The target is THEM4, a bacterial acyl-coenzyme A thioesterase, or possibly one domain of it.

Target sequence: MEPEYKGTDSNCFACGTSNQRGLKLKFALIDDHVEARFVPDKDFEGWDNIVHGGIVSTIIDEAMSHAIFRLDGGSVVTAEMTVRFVKPMLVGKPFVVHGKIDGLKGRLIEASASITDQDGNLIAKGTGRFMRVGIDQKLNFS

Starting nanobody: DVQLQASGGGSVQAGGSLRLSCVASQNIPSTAFVGWYRQVPGSQRERVALIFRESTDYAGSVEGRFTISRDNAKNSIYLQMNNLKPEDSAVYYCRAARNGIYWGQGTQVTVSS

Structure prediction before any mutation:
């Protein structure tokens, strides 16, 4: 069965379909991880033709939090995130981000994510700790 | 979609034990969060216990007394409840999450003094 890539019906900067200024990431759940394929727009550049590091970090954060939404269902906030930038992300080129849950550390959920280019070269990777802010949140996909 | 059937509730005196079971209609991967929640009328459901792979997390009020476990071969999730207290009285719901949240129908636990 082919994976189904969906955004959320929200104003989320990263995956919201209603946010006109957002990244509009569409994620699929594949076994135990989430995946989004994307081509960064020039509007997200920092230096000429290089995506701003903050945007890269947003993509990493969203992949991790989205994995939690798909596999836990609760709303979370980022408590801590570490990102390693390995190669520049070039505007207009295709990339893939993968996110997954690594486990629990006390009440915190630990997750990781990575971004690769079409050739499988690592662009960036991250880890994070996330705190639940409720027990139920509806996931609206579109 | 996953259907969950909870059972094992009942009445016990304080200090007693109960074991709750929740059977899923299909396999739930160990990489999905599954757990037990409880609700007293007029209150929000509260998280009691969660399991993800080998990791568990418990509400402070039940830690040391309750144990969550799973048997993947039987598509089952368990909650062993020892040293029960009257404040543990509630409807207990099992929950699984994978592209949405699935709830069991609930099983009543009543602990009398």
């Amino acid at each position: 069965m082919e994976p189904e890539y969906k955004g959320t019906d929200s104003n989320c900067f990263a995956c919201g379909t209603s946010n006109q200024r957002g990244l509009k990431l569409k994620f699929a759940l594949i076994d135990d991880h989430v995946e989004a394929r994307f081509v960064p727009d020039k509007d997200f550049e920092g230096w000429d033709n290089i995506v701003h590091g903050g945007i890269v970090s947003t993509i990493i954060d969203e992949a991790m939090s989205h994995a939690i939404f798909r596999l836990d269902g609760g709303s979370v906030v980022t408590a801590e995130m570490t990102v390693r930038f390995v190669k520049p992300m070039l505007v207009g080129k295709p990339f893939v981000v993968h996110g997954k849950i690594d486990g629990l550390k006390g009440r915190l959920i630990e997750a990781s994510a990575s971004i690769t280019d079409q050739d499988g070269n690592l662009i960036a990777k991250g880890t994070g700790r996330f705190m639940r802010v409720g027990i139920d949140q509806k996931l609206n996909f579109s | 979609d996953v259907q969950l059937q909870a059972s094992g509730g009942g009445s016990v005196q304080a200090g007693g034990s109960l074991r709750l079971s929740c059977v899923a209609s299909q396999n739930i991967p160990s990489t999905a969060f599954v757990g037990w929640y409880r609700q007293v009328p007029g209150s929000q459901r509260e998280r009691v216990a969660l399991i993800f792979r080998e990791s568990t997390d418990y509400a402070g009020s039940v830690e040391g007394r309750f144990t969550i476990s799973r048997d993947n071969a039987k598509n089952s999730i368990y909650l062993q409840m020892n040293n029960l207290k009257p404040e543990d009285s509630a409807v207990y719901y099992c929950r699984a999450a994978r592209n949405g949240i699935y709830w069991g129908q609930g099983t009543q636990v009543t602990v009398s003094s």

The site spans a helical stretch (Arg70, Leu71, Asp72), strand residues (Leu29, Ile101 to Leu104, Arg132) and loops (Asp31, Asp32, Gly73, Gly74, Gly106, Ile135 to Gln137). Numbering is sequential along each chain and follows no antibody scheme.

All structures and effects on binding here are a prediction model's presumably reasonable guesses, not measurements. Each candidate is made from, and compared with, the best design so far, called the parent sequence.

## Candidate 1

What does R98Y in the binder's CDR3 do? Predicted affinity decreases. Arg98 rests against target Leu29 and hydrogen-bonds to the backbone of target Asp31. Losing that bond may be the cost, but the model cannot place the variant reliably.

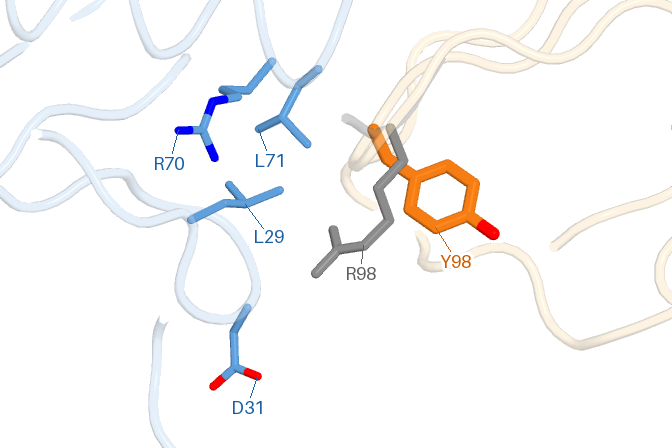
R98Y overlaid on the parent's pose near target Leu29, Asp31, Arg70 and Leu71, with the old side chain gray, the new one orange and target residues blue. Throughout, dashed lines are the polar contacts of just the one model drawn; the text follows the consensus of the predictions, so the two can differ.

## Candidate 2

How does T31V in CDR1 fare? Predicted affinity is about the same, and the parent sequence stays. Threonine and the similarly shaped valine both touch target Asp32, which suggests that the threonine hydroxyl adds little.

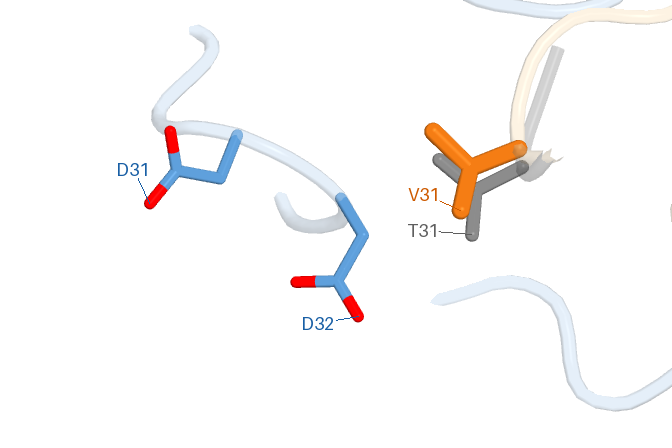
T31V beside target Asp31 and Asp32.

## Candidate 3

What follows from R95H in CDR3? The candidate scores far below the parent sequence. Arg95 hydrogen-bonds to the target backbone at Asp72 and Ile135. Histidine's placement is uncertain, but it is probably too short to bridge them.

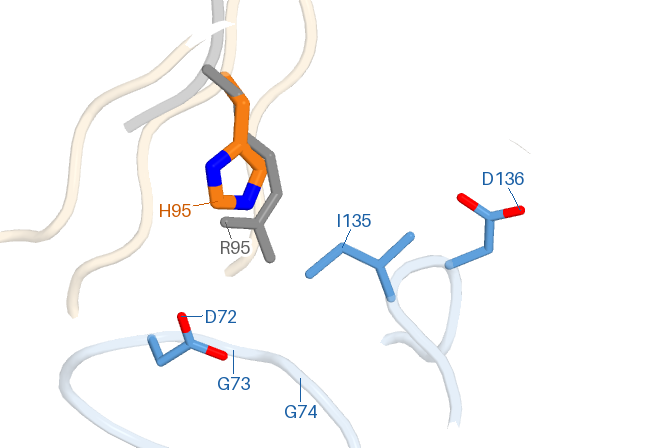
R95H with target Asp72, Gly73, Ile135 and Asp136.

## Candidate 4

Where does S55F in CDR2 rank? It ranks far lower. The small Ser55 sits against target Leu104, where a phenyl ring may not fit, though no dependable structure confirms a clash.

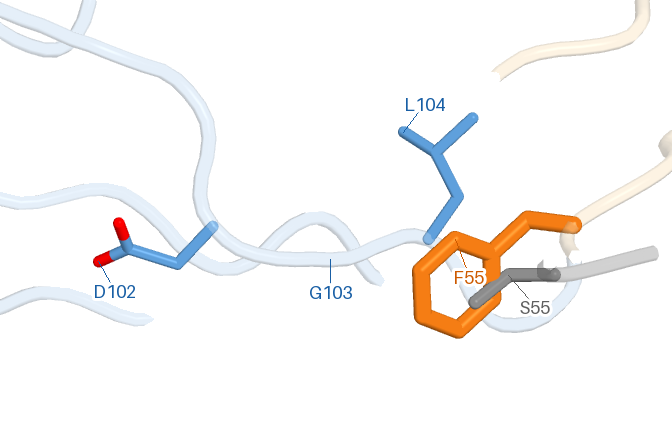
S55F next to target Asp102, Gly103 and Leu104.

## Candidate 5

What about S55Y at the same position? Predicted affinity is lower, by less than with phenylalanine. Replacing serine with a ring may again crowd target Leu104. The complex is too uncertain to explain why the two rings differ.

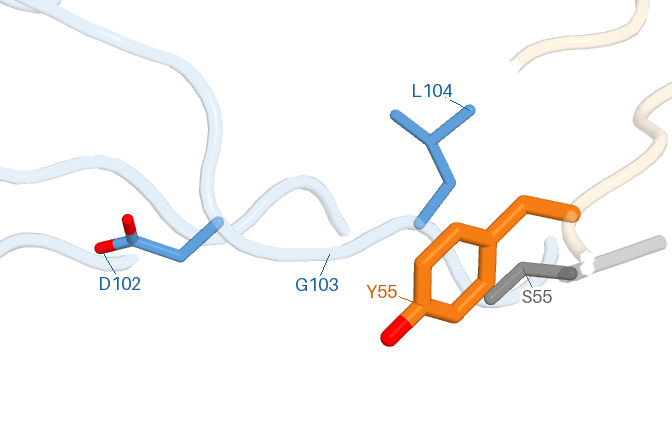
S55Y next to target Asp102, Gly103 and Leu104.

## Candidate 6

How does F33W+S55R, spanning CDR1 and CDR2, compare? The pair is expected to reduce affinity sharply. Phe33 nestles among target Leu71, Asp72, Ile101, Leu104 and Ile109, and its backbone hydrogen-bonds to that of Leu71. Tryptophan could overfill this mostly hydrophobic patch, or arginine could crowd Leu104. The variant has no trustworthy pose, and neither swap can be singled out.

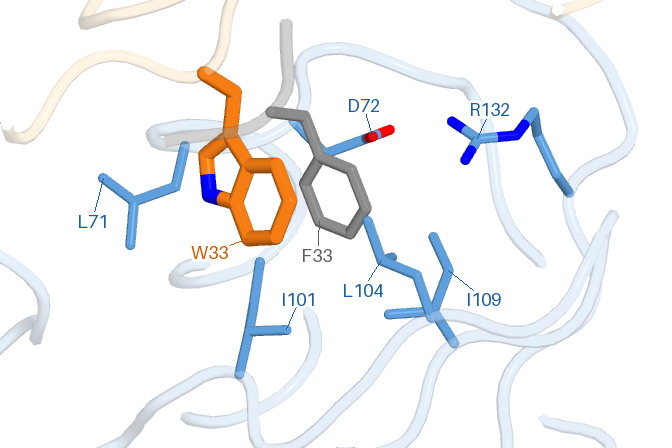
F33W among target Leu71, Asp72, Ile101, Leu104 and Ile109.

## Candidate 7

What is the effect of D57M+R95K? Predicted affinity decreases. Asp57 in CDR2 only grazes target Leu104, Gly106 and Arg107. Lysine keeps Arg95's charge but may be unable to reproduce the guanidinium group's backbone bonds. The new contacts are unresolved, and either swap could be responsible.

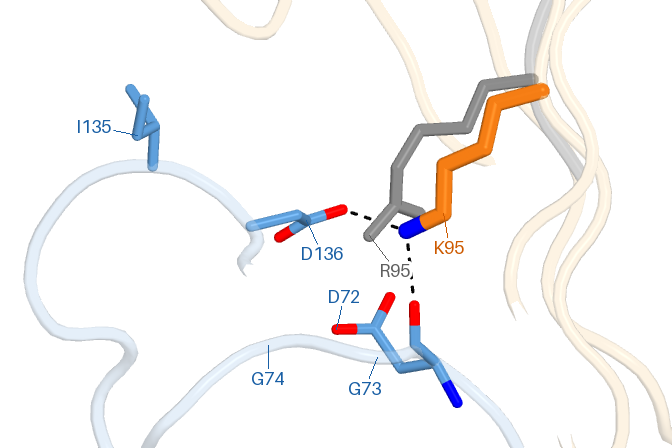
R95K with target Asp72, Gly73, Ile135 and Asp136.

## Candidate 8

How does G100N+I101V in CDR3 score? It scores below the parent sequence. Binder Gly100 just brushes target Leu139, while binder Ile101 leans on target Gly73. Asparagine may restrict the loop, or valine may fall short of Gly73, but the variant's geometry is too doubtful to tell.

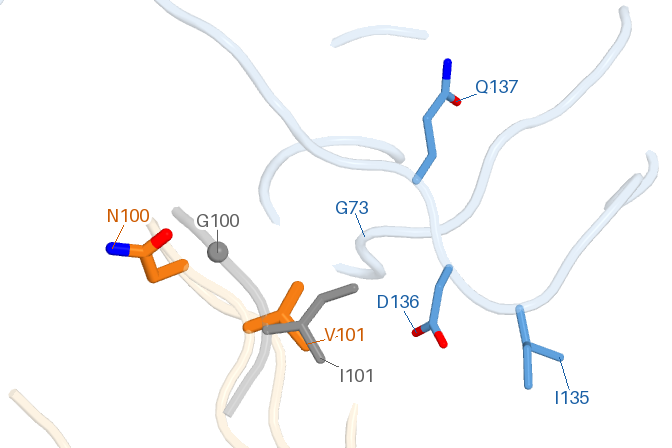
G100N+I101V overlaid on the parent's pose near target Gly73, Ile135, Asp136 and Gln137.

## Candidate 9

What happens with F52N in CDR2? The candidate ranks lower. Phe52 covers target Ile101 and Gly103. Although the model settles on no clear arrangement, a small polar asparagine presumably gives up much of that nonpolar contact.

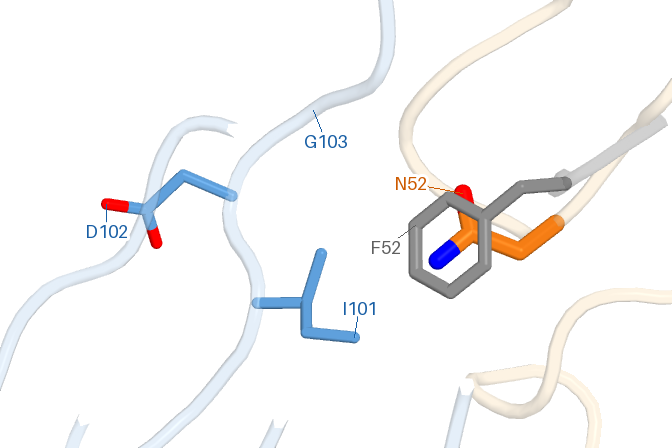
F52N against target Ile101, Asp102 and Gly103.

## Candidate 10

Which way does R98I move the prediction? Predicted affinity is far lower. Isoleucine's side chain cannot replace Arg98's hydrogen bond to target Asp31, and its branched shape may sit poorly by target Leu29. Its own contacts cannot be read with confidence.

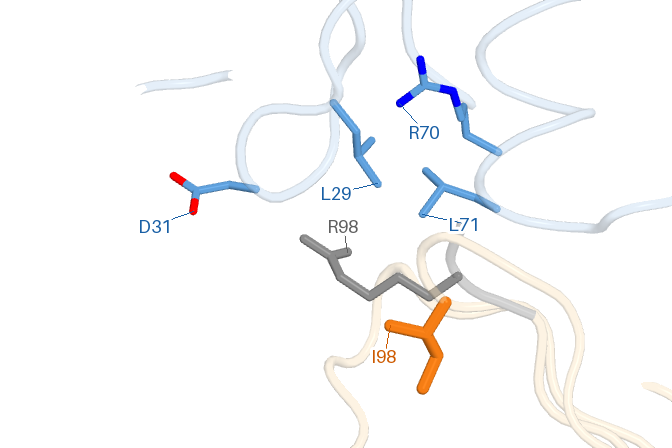
R98I overlaid on the parent's pose near target Leu29, Asp31, Arg70 and Leu71.

## Candidate 11

What does F33L+R98V bring? It is expected to reduce affinity. Leucine offers less surface than Phe33 to the patch around target Leu71, and valine lacks Arg98's reach toward target Asp31. Either loss could matter, and no reliable complex emerges.

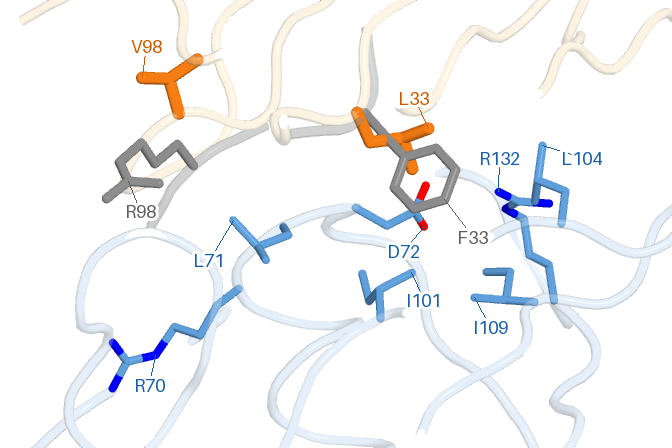
F33L+R98V overlaid on the parent's pose near target Arg70, Leu71, Ile101 and Leu104.

## Candidate 12

Where does D57E+R95F land? It scores below the parent sequence, with an uncertain binding mode. Glutamate lengthens an acidic side chain at the rim, near target Gly106. Phenylalanine cannot donate Arg95's hydrogen bonds, a plausible cause that this pair does not isolate.

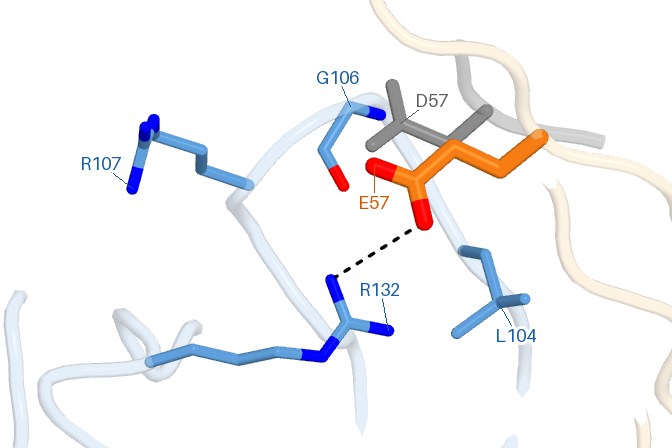
D57E near target Leu104, Gly106, Arg107 and Arg132.

## Candidate 13

How does F52L perform? Predicted affinity decreases. Leucine is not placed with any certainty, but the result suggests that being hydrophobic is not enough. Target Ile101 and Gly103 may favor a broad, flat ring.

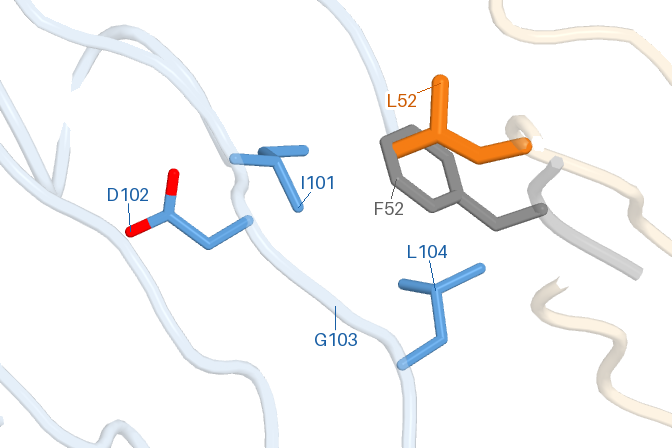
F52L against target Ile101, Asp102, Gly103 and Leu104.

## Candidate 14

What happens with T31Y? Predicted affinity increases, and this candidate becomes the parent sequence. Thr31 meets only target Asp32, whereas Tyr31 also reaches target Asp31 and Leu71. Binder Arg98 meanwhile loses its contact with Leu29 and its bond to Asp31, so the ring's wider coverage apparently outweighs those losses.

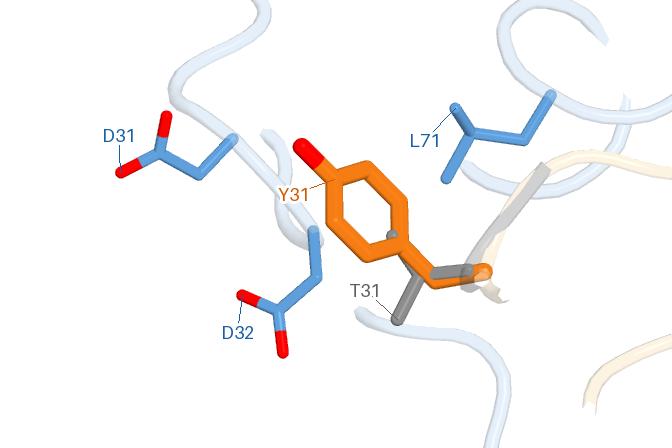
T31Y beside target Asp31, Asp32 and Leu71.

## Candidate 15

How does A97Y in CDR3 fare? It ranks far lower, and the swap is dropped. Ala97 tucks its methyl group against target Asp72. There is probably no room for tyrosine so near the helix, although the model gives no firm picture.

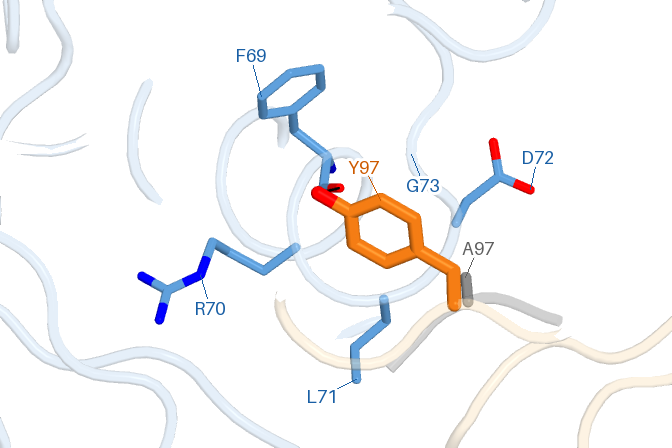
A97Y along target Phe69 to Gly73.

## Candidate 16

What is the effect of F52W+S55T in CDR2? The pair is expected to enhance affinity, and both swaps are carried forward. Trp52 keeps phenylalanine's contacts with target Ile101 and Gly103 and adds Asp102. Thr55, like serine, touches target Leu104. A broader ring lying along the strand could explain the gain, but neither swap is tested alone.

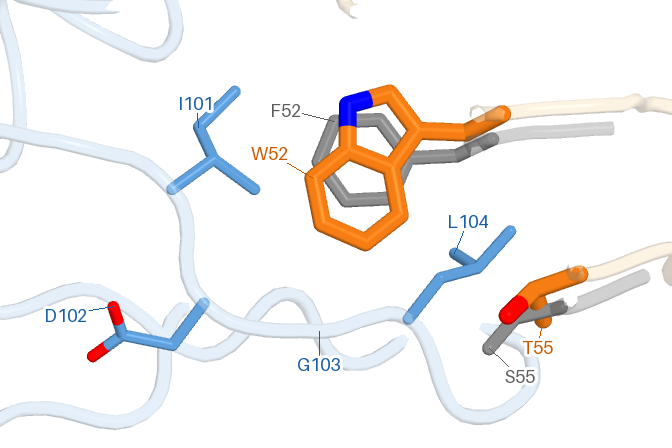
F52W+S55T along target Ile101 to Leu104.

## Candidate 17

What does R98Y do in the current parent sequence? Predicted affinity is higher, and the swap is kept. By now Arg98 only skims target Arg70. Tyr98 lies against target Leu29 and Leu71, and binder Arg95 gains a salt bridge to target Asp136.

The same swap ranks lower in candidate 1, where arginine still has contacts to lose. Those disappear with T31Y, which may be why tyrosine now adds hydrophobic packing at little cost.

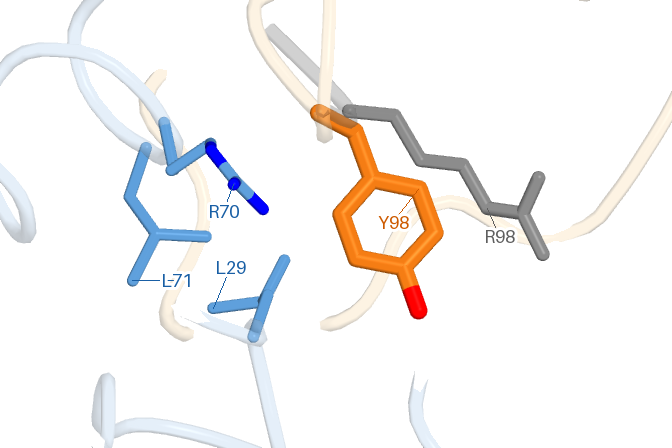
R98Y beside target Leu29, Arg70 and Leu71.

## Candidate 18

How does D57S in CDR2 compare? It scores far below the parent sequence, so Asp57 stays. Aspartate hardly meets target Gly106, and serine is similarly marginal near Gly106 and Arg132, yet the nanobody shifts. Hydrogen bonds form from binder Tyr31 to target Asp31, and from binder Tyr37 and Arg95 to the target backbone at Asp72 and Arg70, respectively.

However, Tyr31 leaves target Leu71, and binder Phe33 loses both its backbone bond to Leu71 and its contact with Asp72. This loosened hold on the helix may explain the drop, though the local contacts do not explain the shift.

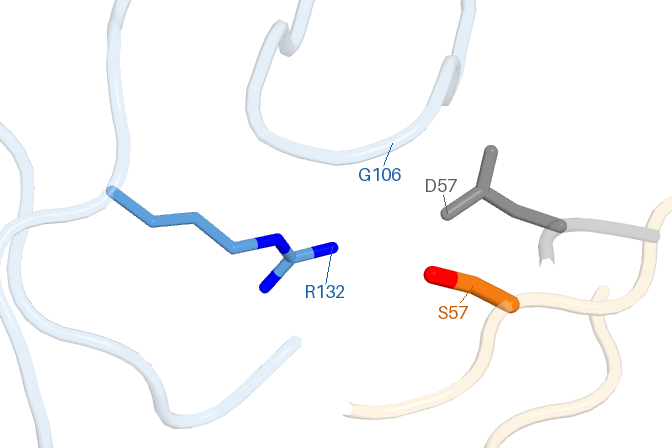
D57S near target Gly106 and Arg132.

## The resulting design

The best design overall is candidate 17, carrying T31Y+F52W+S55T+R98Y. Its predicted affinity is far higher than that of the starting nanobody, and its interface is modelled with confidence.

Final sequence: DVQLQASGGGSVQAGGSLRLSCVASQNIPSYAFVGWYRQVPGSQRERVALIWRETTDYAGSVEGRFTISRDNAKNSIYLQMNNLKPEDSAVYYCRAAYNGIYWGQGTQVTVSS

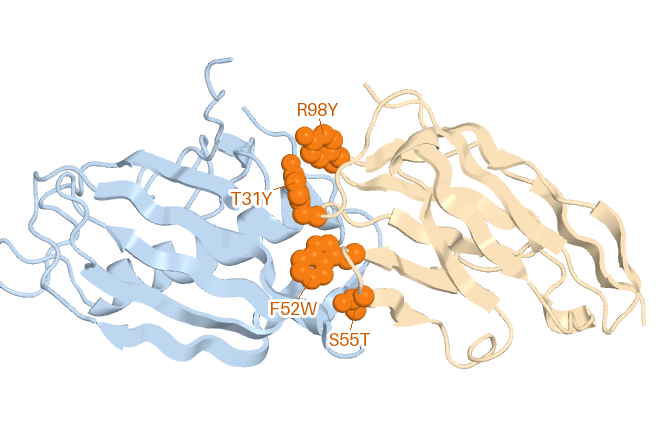
The whole final complex, with the target pale blue, the binder pale orange and the side chains of T31Y+F52W+S55T+R98Y as orange spheres.

## What this target wants

The predictions favor aromatic side chains over the target's nonpolar patches. Binder Phe33 sits between target Leu71, Ile101 and Leu104, with a backbone bond to the helix. Binder Tyr31 and Tyr98 also meet Leu71, although Tyr98 is favored only in the design that already holds the other retained swaps. Along the target strand from Ile101 to Leu104, the preferred pairing is a broad ring at binder position 52 and a small residue at 55, here tryptophan and threonine.

For polar contacts, the predictions favor arginine at binder position 95, which links the target backbone at Asp72 and Ile135 and pairs with Asp136. Binder Arg53 forms a salt bridge with target Asp32, Asn99 hydrogen-bonds to target Arg70, and framework Tyr37, Arg45 and Trp103 meet target Ile135, but no swap tests these positions.

The changes to avoid in the binder, on these predictions, are bulky rings at 55 or 97, smaller nonaromatic residues at 52, isoleucine at 98, and serine in place of the seemingly peripheral Asp57. Every candidate that replaces binder Arg95, Phe33, Gly100 or Ile101 also ranks lower, although of these only Arg95 is ever changed alone.